Substitutions in a minibinder against a Kyanoviridae virion structural protein

The target was a virion structural protein from Kyanoviridae, possibly a single domain of it. The site was a surface formed mostly of strands, edged by loops.

Target sequence: MAITPLNVFRTIRHQVTTSTVGVYTAPANVASIVLGAYAANVSTGIATVTASHYRGTDGLGEIAVVNNIKIPTNDTLSMIDGKLILETDDEFRISASADSTVELTLNILETAKQ

Starting binder, a helical design of 76 residues: PNMMEAVLIMVDEFLEFVREVGGGRILSVDKMEMLGDIQAAVINDMLEYADYENMSEREIKALFRSEMERRVREHQ

On the target, the site included nonpolar Phe9, Ile33, Leu35 and Leu109, polar Asn7, Thr11 and Thr111, and positively charged Lys83. All structures and binding effects here were model predictions, and experiments might show otherwise. Each variant was built on and compared with the current lead, initially the starting binder.

The first substitution was M3Y, in helix 1, where methionine lay against target Gln114. Predicted binding rose sharply, and the variant became the current lead. Tyrosine hydrogen-bonded to target Thr111 and the backbone of Ala112, suggesting that a polar group suited this strand edge.

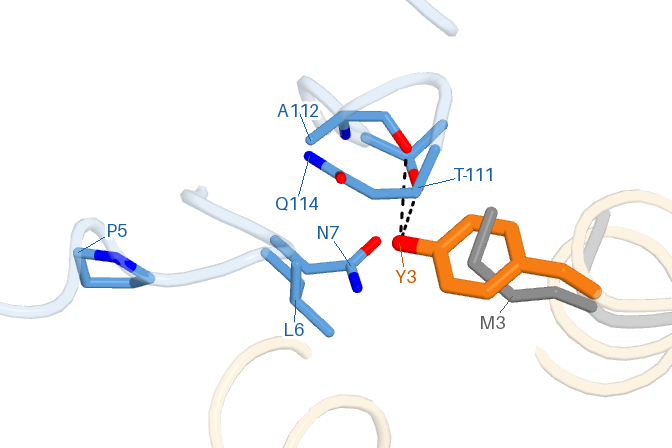
M3Y near target Thr111, Ala112 and Gln114, with the old side chain gray, the new one orange and target residues blue. These views use one predicted model apiece and draw its polar contacts as dashes; some don't hold up in repeat predictions, and the text doesn't count them.

V11I was paired with D37S. Binder Val11, in helix 1, rested on target Ile33, while Asp37, in helix 2, grazed target Phe9. The prediction placed the pair far below the current lead. Isoleucine additionally reached target Leu109 and serine remained peripheral, but binder Leu15 left target Leu35 and binder Tyr3 lost its bond to target Ala112. The extra bulk may have displaced helix 1, although neither substitution was isolated.

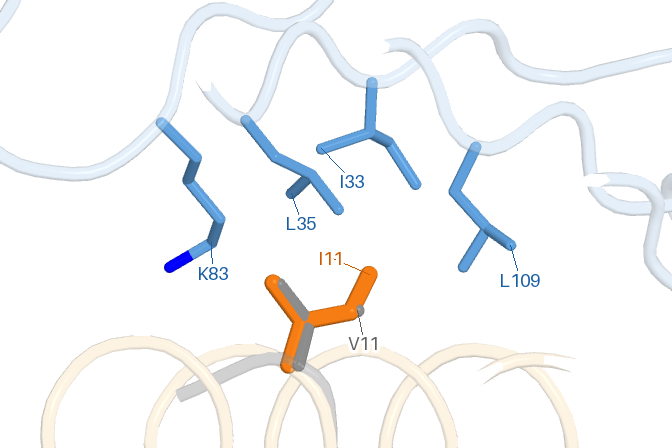
V11I with target Ile33, Leu35, Lys83 and Leu109.

The next variant combined V11E, D12Y, I26Y and N44E. The original residues respectively touched target Ile33, formed a salt bridge with Lys83, packed from a loop against Tyr38 and Thr76, and hydrogen-bonded from helix 2 to Leu6 and Asn7. The computed result was probably a large loss in affinity. No reliable binding arrangement emerged. Placing a charge beside nonpolar residues and removing the salt bridge were both plausible causes.

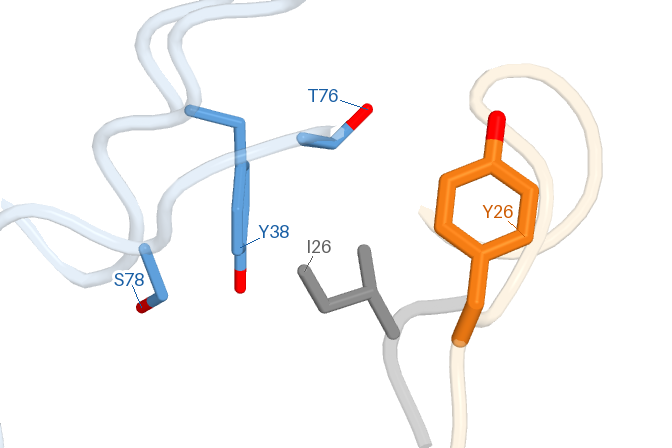
I26Y laid onto the earlier design's pose, beside target Tyr38, Thr76 and Ser78.

Y3W, E33T, I43E and L47M were introduced together. Binder Tyr3 bonded to target Thr111 and Ala112. In helix 2, Glu33 skirted target Phe9 and Thr11, Ile43 lay on target Asn7, and Leu47 brushed target Leu6 and Asn7. Predicted affinity sank far below that of the current lead. Tryptophan leaned on target Ala112 and Lys113 without tyrosine's hydrogen bonds, and the other new side chains made only glancing contact. Replacing the packed Ile43 with a charge may have been costly, but its share was unknown.

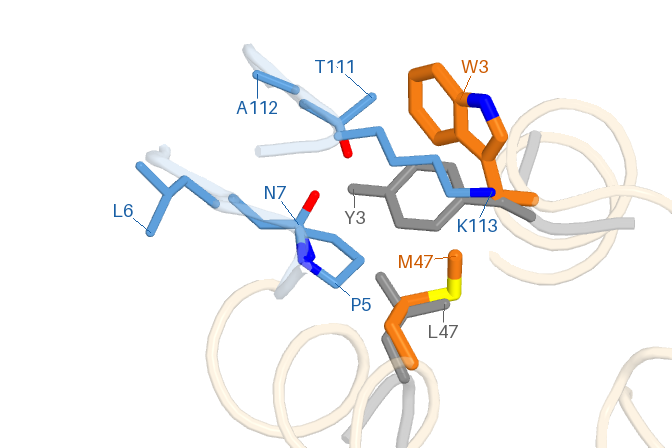
Y3W and L47M with target Leu6, Asn7, Thr111, Ala112 and Lys113.

Y3Q alone replaced the tyrosine bonded to target Thr111 and Ala112. In the modelled complex, this variant bound about as favorably as the current lead, which was retained. Glutamine simply rested against target Gln114. Tyrosine's hydrogen bonds therefore appeared dispensable and did not by themselves explain the earlier gain over methionine.

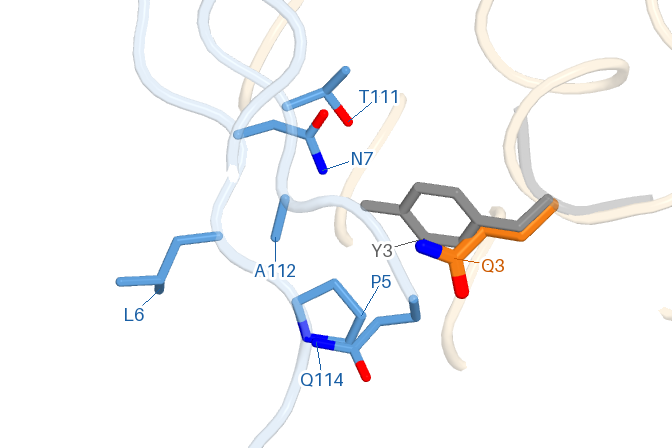
Y3Q with target Thr111, Ala112 and Gln114.

Q39M and E48L both lay in helix 2. Binder Gln39 only just reached target Phe9, Leu35 and Leu109, and Glu48 had no persistent contact. Adding the pair improved the predicted grip, and both were carried forward. Methionine packed against those same target residues, while Leu48 stayed clear of the interface. A flexible nonpolar chain probably suited this hydrophobic patch better than an amide, though Q39M was not tested alone.

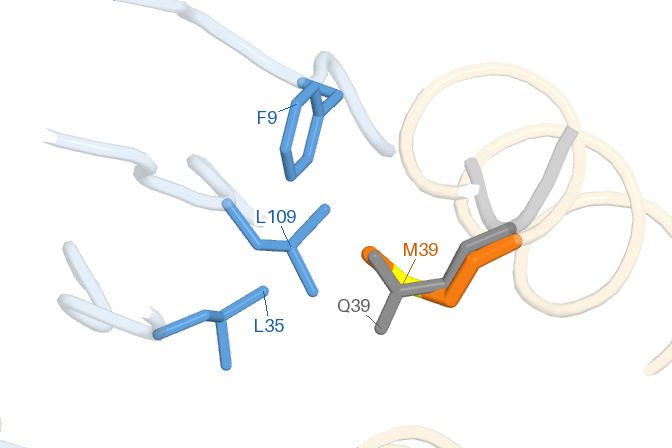
Q39M with target Phe9, Leu35 and Leu109.

S66A altered a helix 3 serine that had no lasting contact with the target. Predicted binding went down relative to the current lead. Alanine made no steady contact either, so the interface offered no explanation.

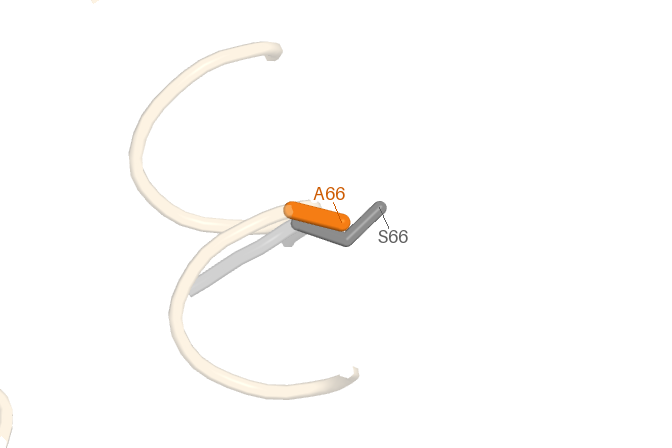
S66A, with no target residue close enough to be drawn.

L15I was combined with G36A. Binder Leu15, in helix 1, sat against target Leu35 and Gly82, and Gly36, in helix 2, lay just within reach of target Phe9. Modelling ranked the variant far below the current lead. Isoleucine kept leucine's partners and alanine pressed on Phe9, but binder Tyr3 lost its bond to target Thr111 and binder Val11 left target Leu35. Either branching near the backbone at position 15 or an added methyl at position 36 may have disturbed a close fit.

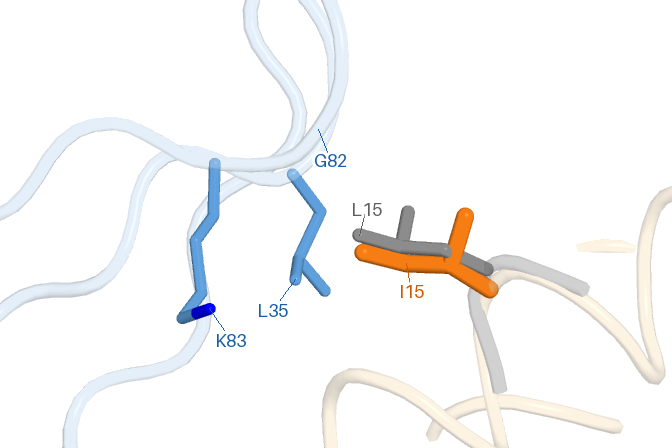
L15I with target Leu35, Gly82 and Lys83.

Another variant carried M4V, L15S, N44L and L48A. Binder Met4 covered target Ala31 and Thr111, and binder Leu15 met target Leu35 and Gly82. Binder Asn44 here only skimmed target Leu6 and Asn7, while Leu48 had no regular partner. The modelled outcome was probably a major loss in affinity. The binder could not be placed with confidence. Shortening the packed side chains of helix 1 may have removed needed nonpolar surface, although the effects were inseparable.

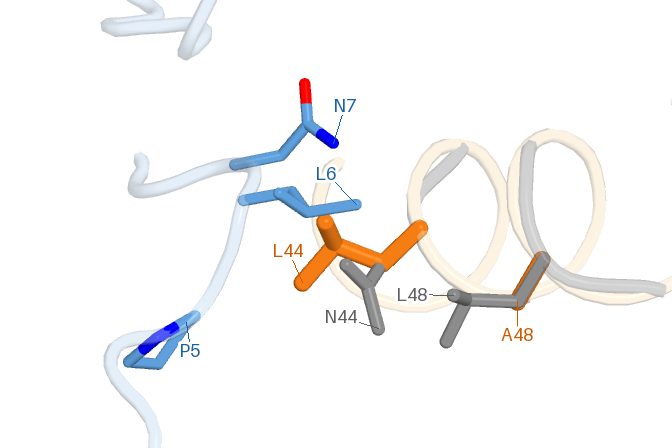
N44L and L48A laid onto the earlier design's pose, near target Pro5, Leu6 and Asn7.

V11T, E33D, D37Q and A41E followed. Binder Val11 contacted target Ile33 and Leu35, the acidic residues at 33 and 37 loosely bordered target Phe9, and Ala41 had no stable contact. Computed affinity rose above that of the current lead, and all four were kept. The new threonine stayed on target Leu35 and hydrogen-bonded to Lys83. Binder Asp33 bonded to target Thr11, and binder Gln37 packed on target Phe9 and bonded to its backbone, while Glu41 remained unengaged. The gain probably reflected polar partners added with little extra bulk, but no single substitution could be credited.

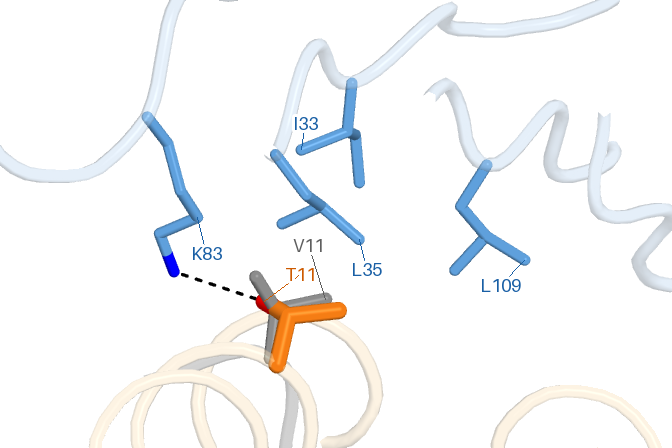
V11T with target Ile33, Leu35, Lys83 and Leu109.

Y3V was paired with L47Y. Binder Tyr3 now bonded to target Asn7, Thr111 and Ala112, and binder Leu47 rested on target Leu6. In the predicted complex, the variant bound about as well as the current lead and was not adopted. Valine made no lasting contact, whereas Tyr47 maintained the packing on Leu6. Both positions seemed tolerant, unless opposing effects had cancelled.

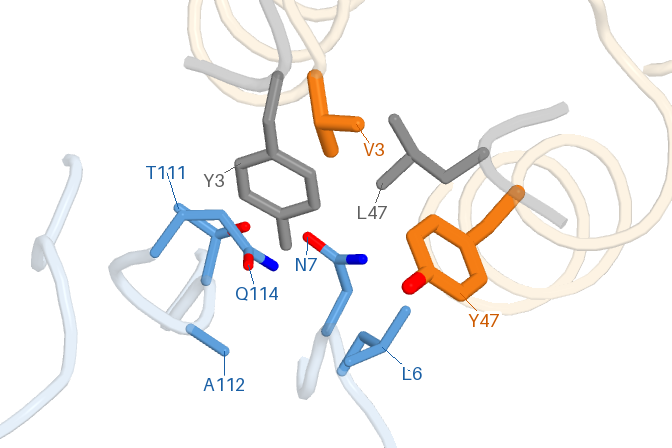
Y3V and L47Y with target Leu6, Asn7, Thr111 and Ala112.

F14L, V29Y, A40K and L47V came next. Binder Phe14, Val29 and Leu47 packed on target Leu35, Thr105 and Leu6 respectively, and binder Ala40 lightly touched target Asn7, Phe9 and Leu109. Together the substitutions loosened the predicted grip. Tyr29 moved to target Thr11 and Arg13, Lys40 reached target Asn7 and Val8, and Val47 met target Pro5. Leu14 scarcely reached target Leu35, which binder Met39 also left, so poorer coverage of that residue was a possible cause.

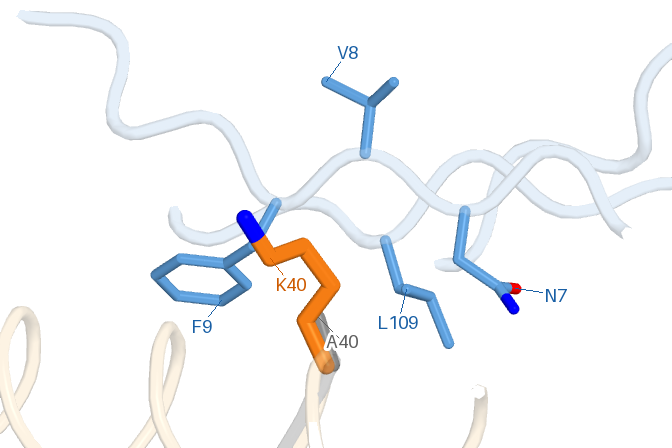
A40K with target Asn7, Val8, Phe9 and Leu109.

L47V was then tested alone, shortening the side chain that lay on target Leu6. Predicted binding was essentially flat, and the current lead stood. Valine only brushed target Leu6 and Asn7. That packing evidently mattered little, and the preceding loss more likely involved the other substitutions.

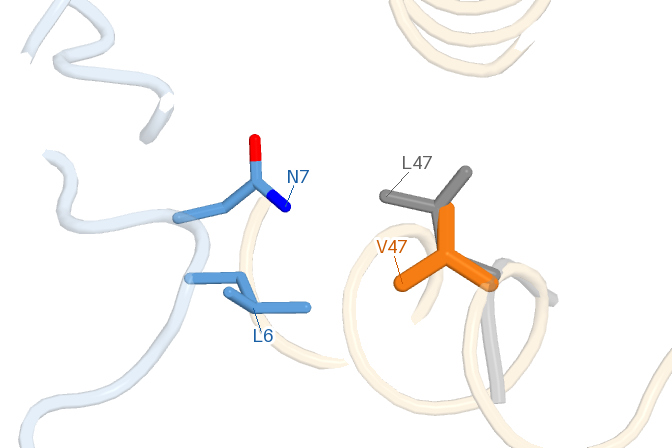
L47V with target Leu6 and Asn7.

A40R replaced the alanine at the fringe of target Asn7, Phe9 and Leu109. The calculation placed it level with the current lead, which was unchanged. Arginine lay along target Asn7, Val8 and Phe9, but binder Tyr3 and Asn44 each gave up hydrogen bonding to Asn7, in the latter case to its backbone. There appeared to be room for a long cationic chain, with new packing perhaps offsetting the lost bonds.

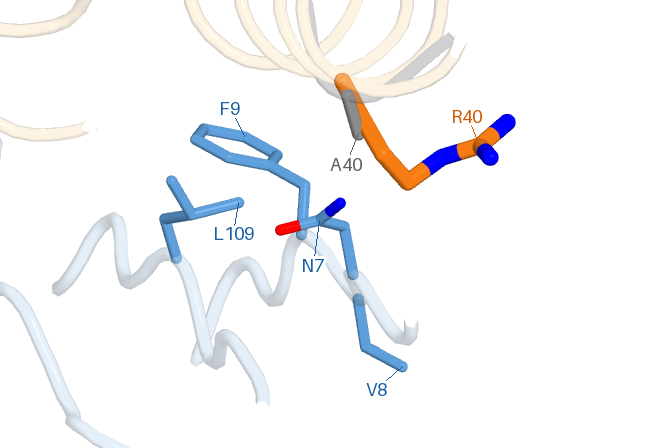
A40R with target Asn7, Val8, Phe9 and Leu109.

T11K and L15V were combined in helix 1. Binder Thr11 touched target Leu35 and bonded to Lys83, while binder Leu15 packed on target Leu35, Gly82 and Lys83. The predicted effect was probably a steep drop in affinity. The new lysine still touched Leu35 but brought its positive charge close to Lys83, and valine lost steady contact. Repulsion and lost packing may both have contributed.

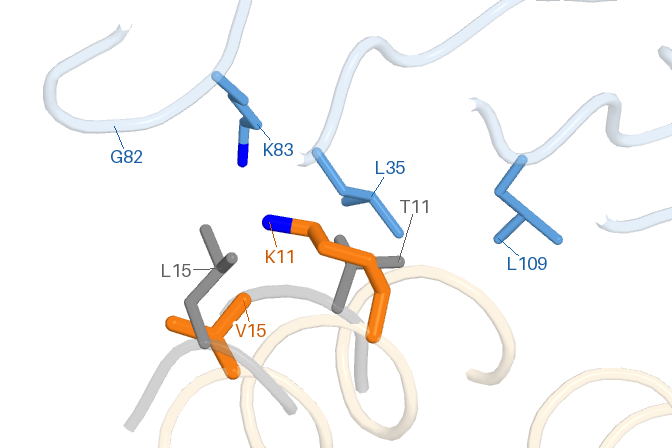
T11K and L15V with target Leu35, Gly82, Lys83 and Leu109.

Y3T was paired with N44T. Binder Tyr3 bonded to target Asn7, Thr111 and Ala112, and binder Asn44 bonded to the side chain and backbone of target Asn7. Modelled affinity stayed about level with the current lead, so the pair was not kept. Thr3 had no consistent contact, while Thr44 preserved a hydrogen bond to Asn7. A small polar residue apparently sufficed at position 44.

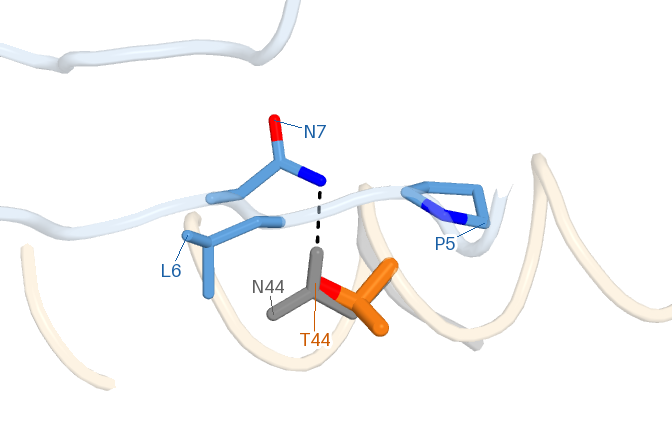
N44T with target Pro5, Leu6 and Asn7.

The best design overall carried M3Y, V11T, E33D, D37Q, Q39M, A41E and E48L. It was predicted to bind far better than the starting binder, through a confidently modelled interface.

Final sequence: PNYMEAVLIMTDEFLEFVREVGGGRILSVDKMDMLGQIMAEVINDMLLYADYENMSEREIKALFRSEMERRVREHQ

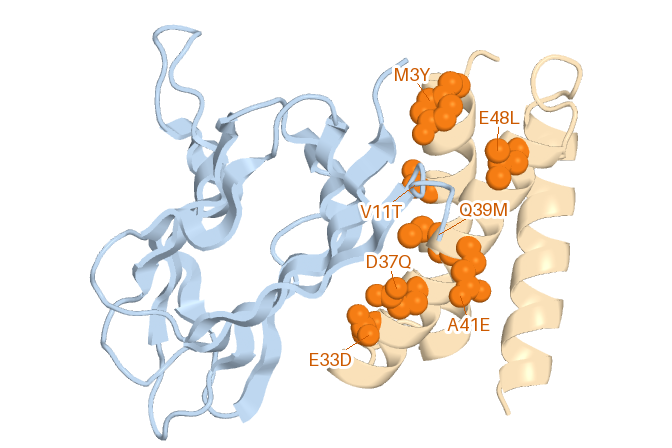
The final complex, with the target pale blue, the binder pale orange and side chains that differ from the start as orange spheres.

The predictions favored nonpolar coverage of target Phe9, Leu35 and Leu109, supplied by binder Phe14, Leu15 and Met39, with Met4 and Ile26 packing on either side. Around this patch they favored polar partners: binder Thr11 and Asp12 for target Lys83, Asp33 for target Thr11, Gln37 for the target Phe9 backbone, and asparagine or threonine at 44 for target Asn7. Most of these preferences were inferred from grouped substitutions. Binder position 3 did better with tyrosine or glutamine than with methionine, and positions 3, 40 and 47 tolerated varied side chains. Every variant that replaced binder Leu15 or put a larger or charged residue at binder position 11 fared much worse, so the predictions favored keeping leucine at 15, a compact neutral side chain at 11, and positive charge away from target Lys83.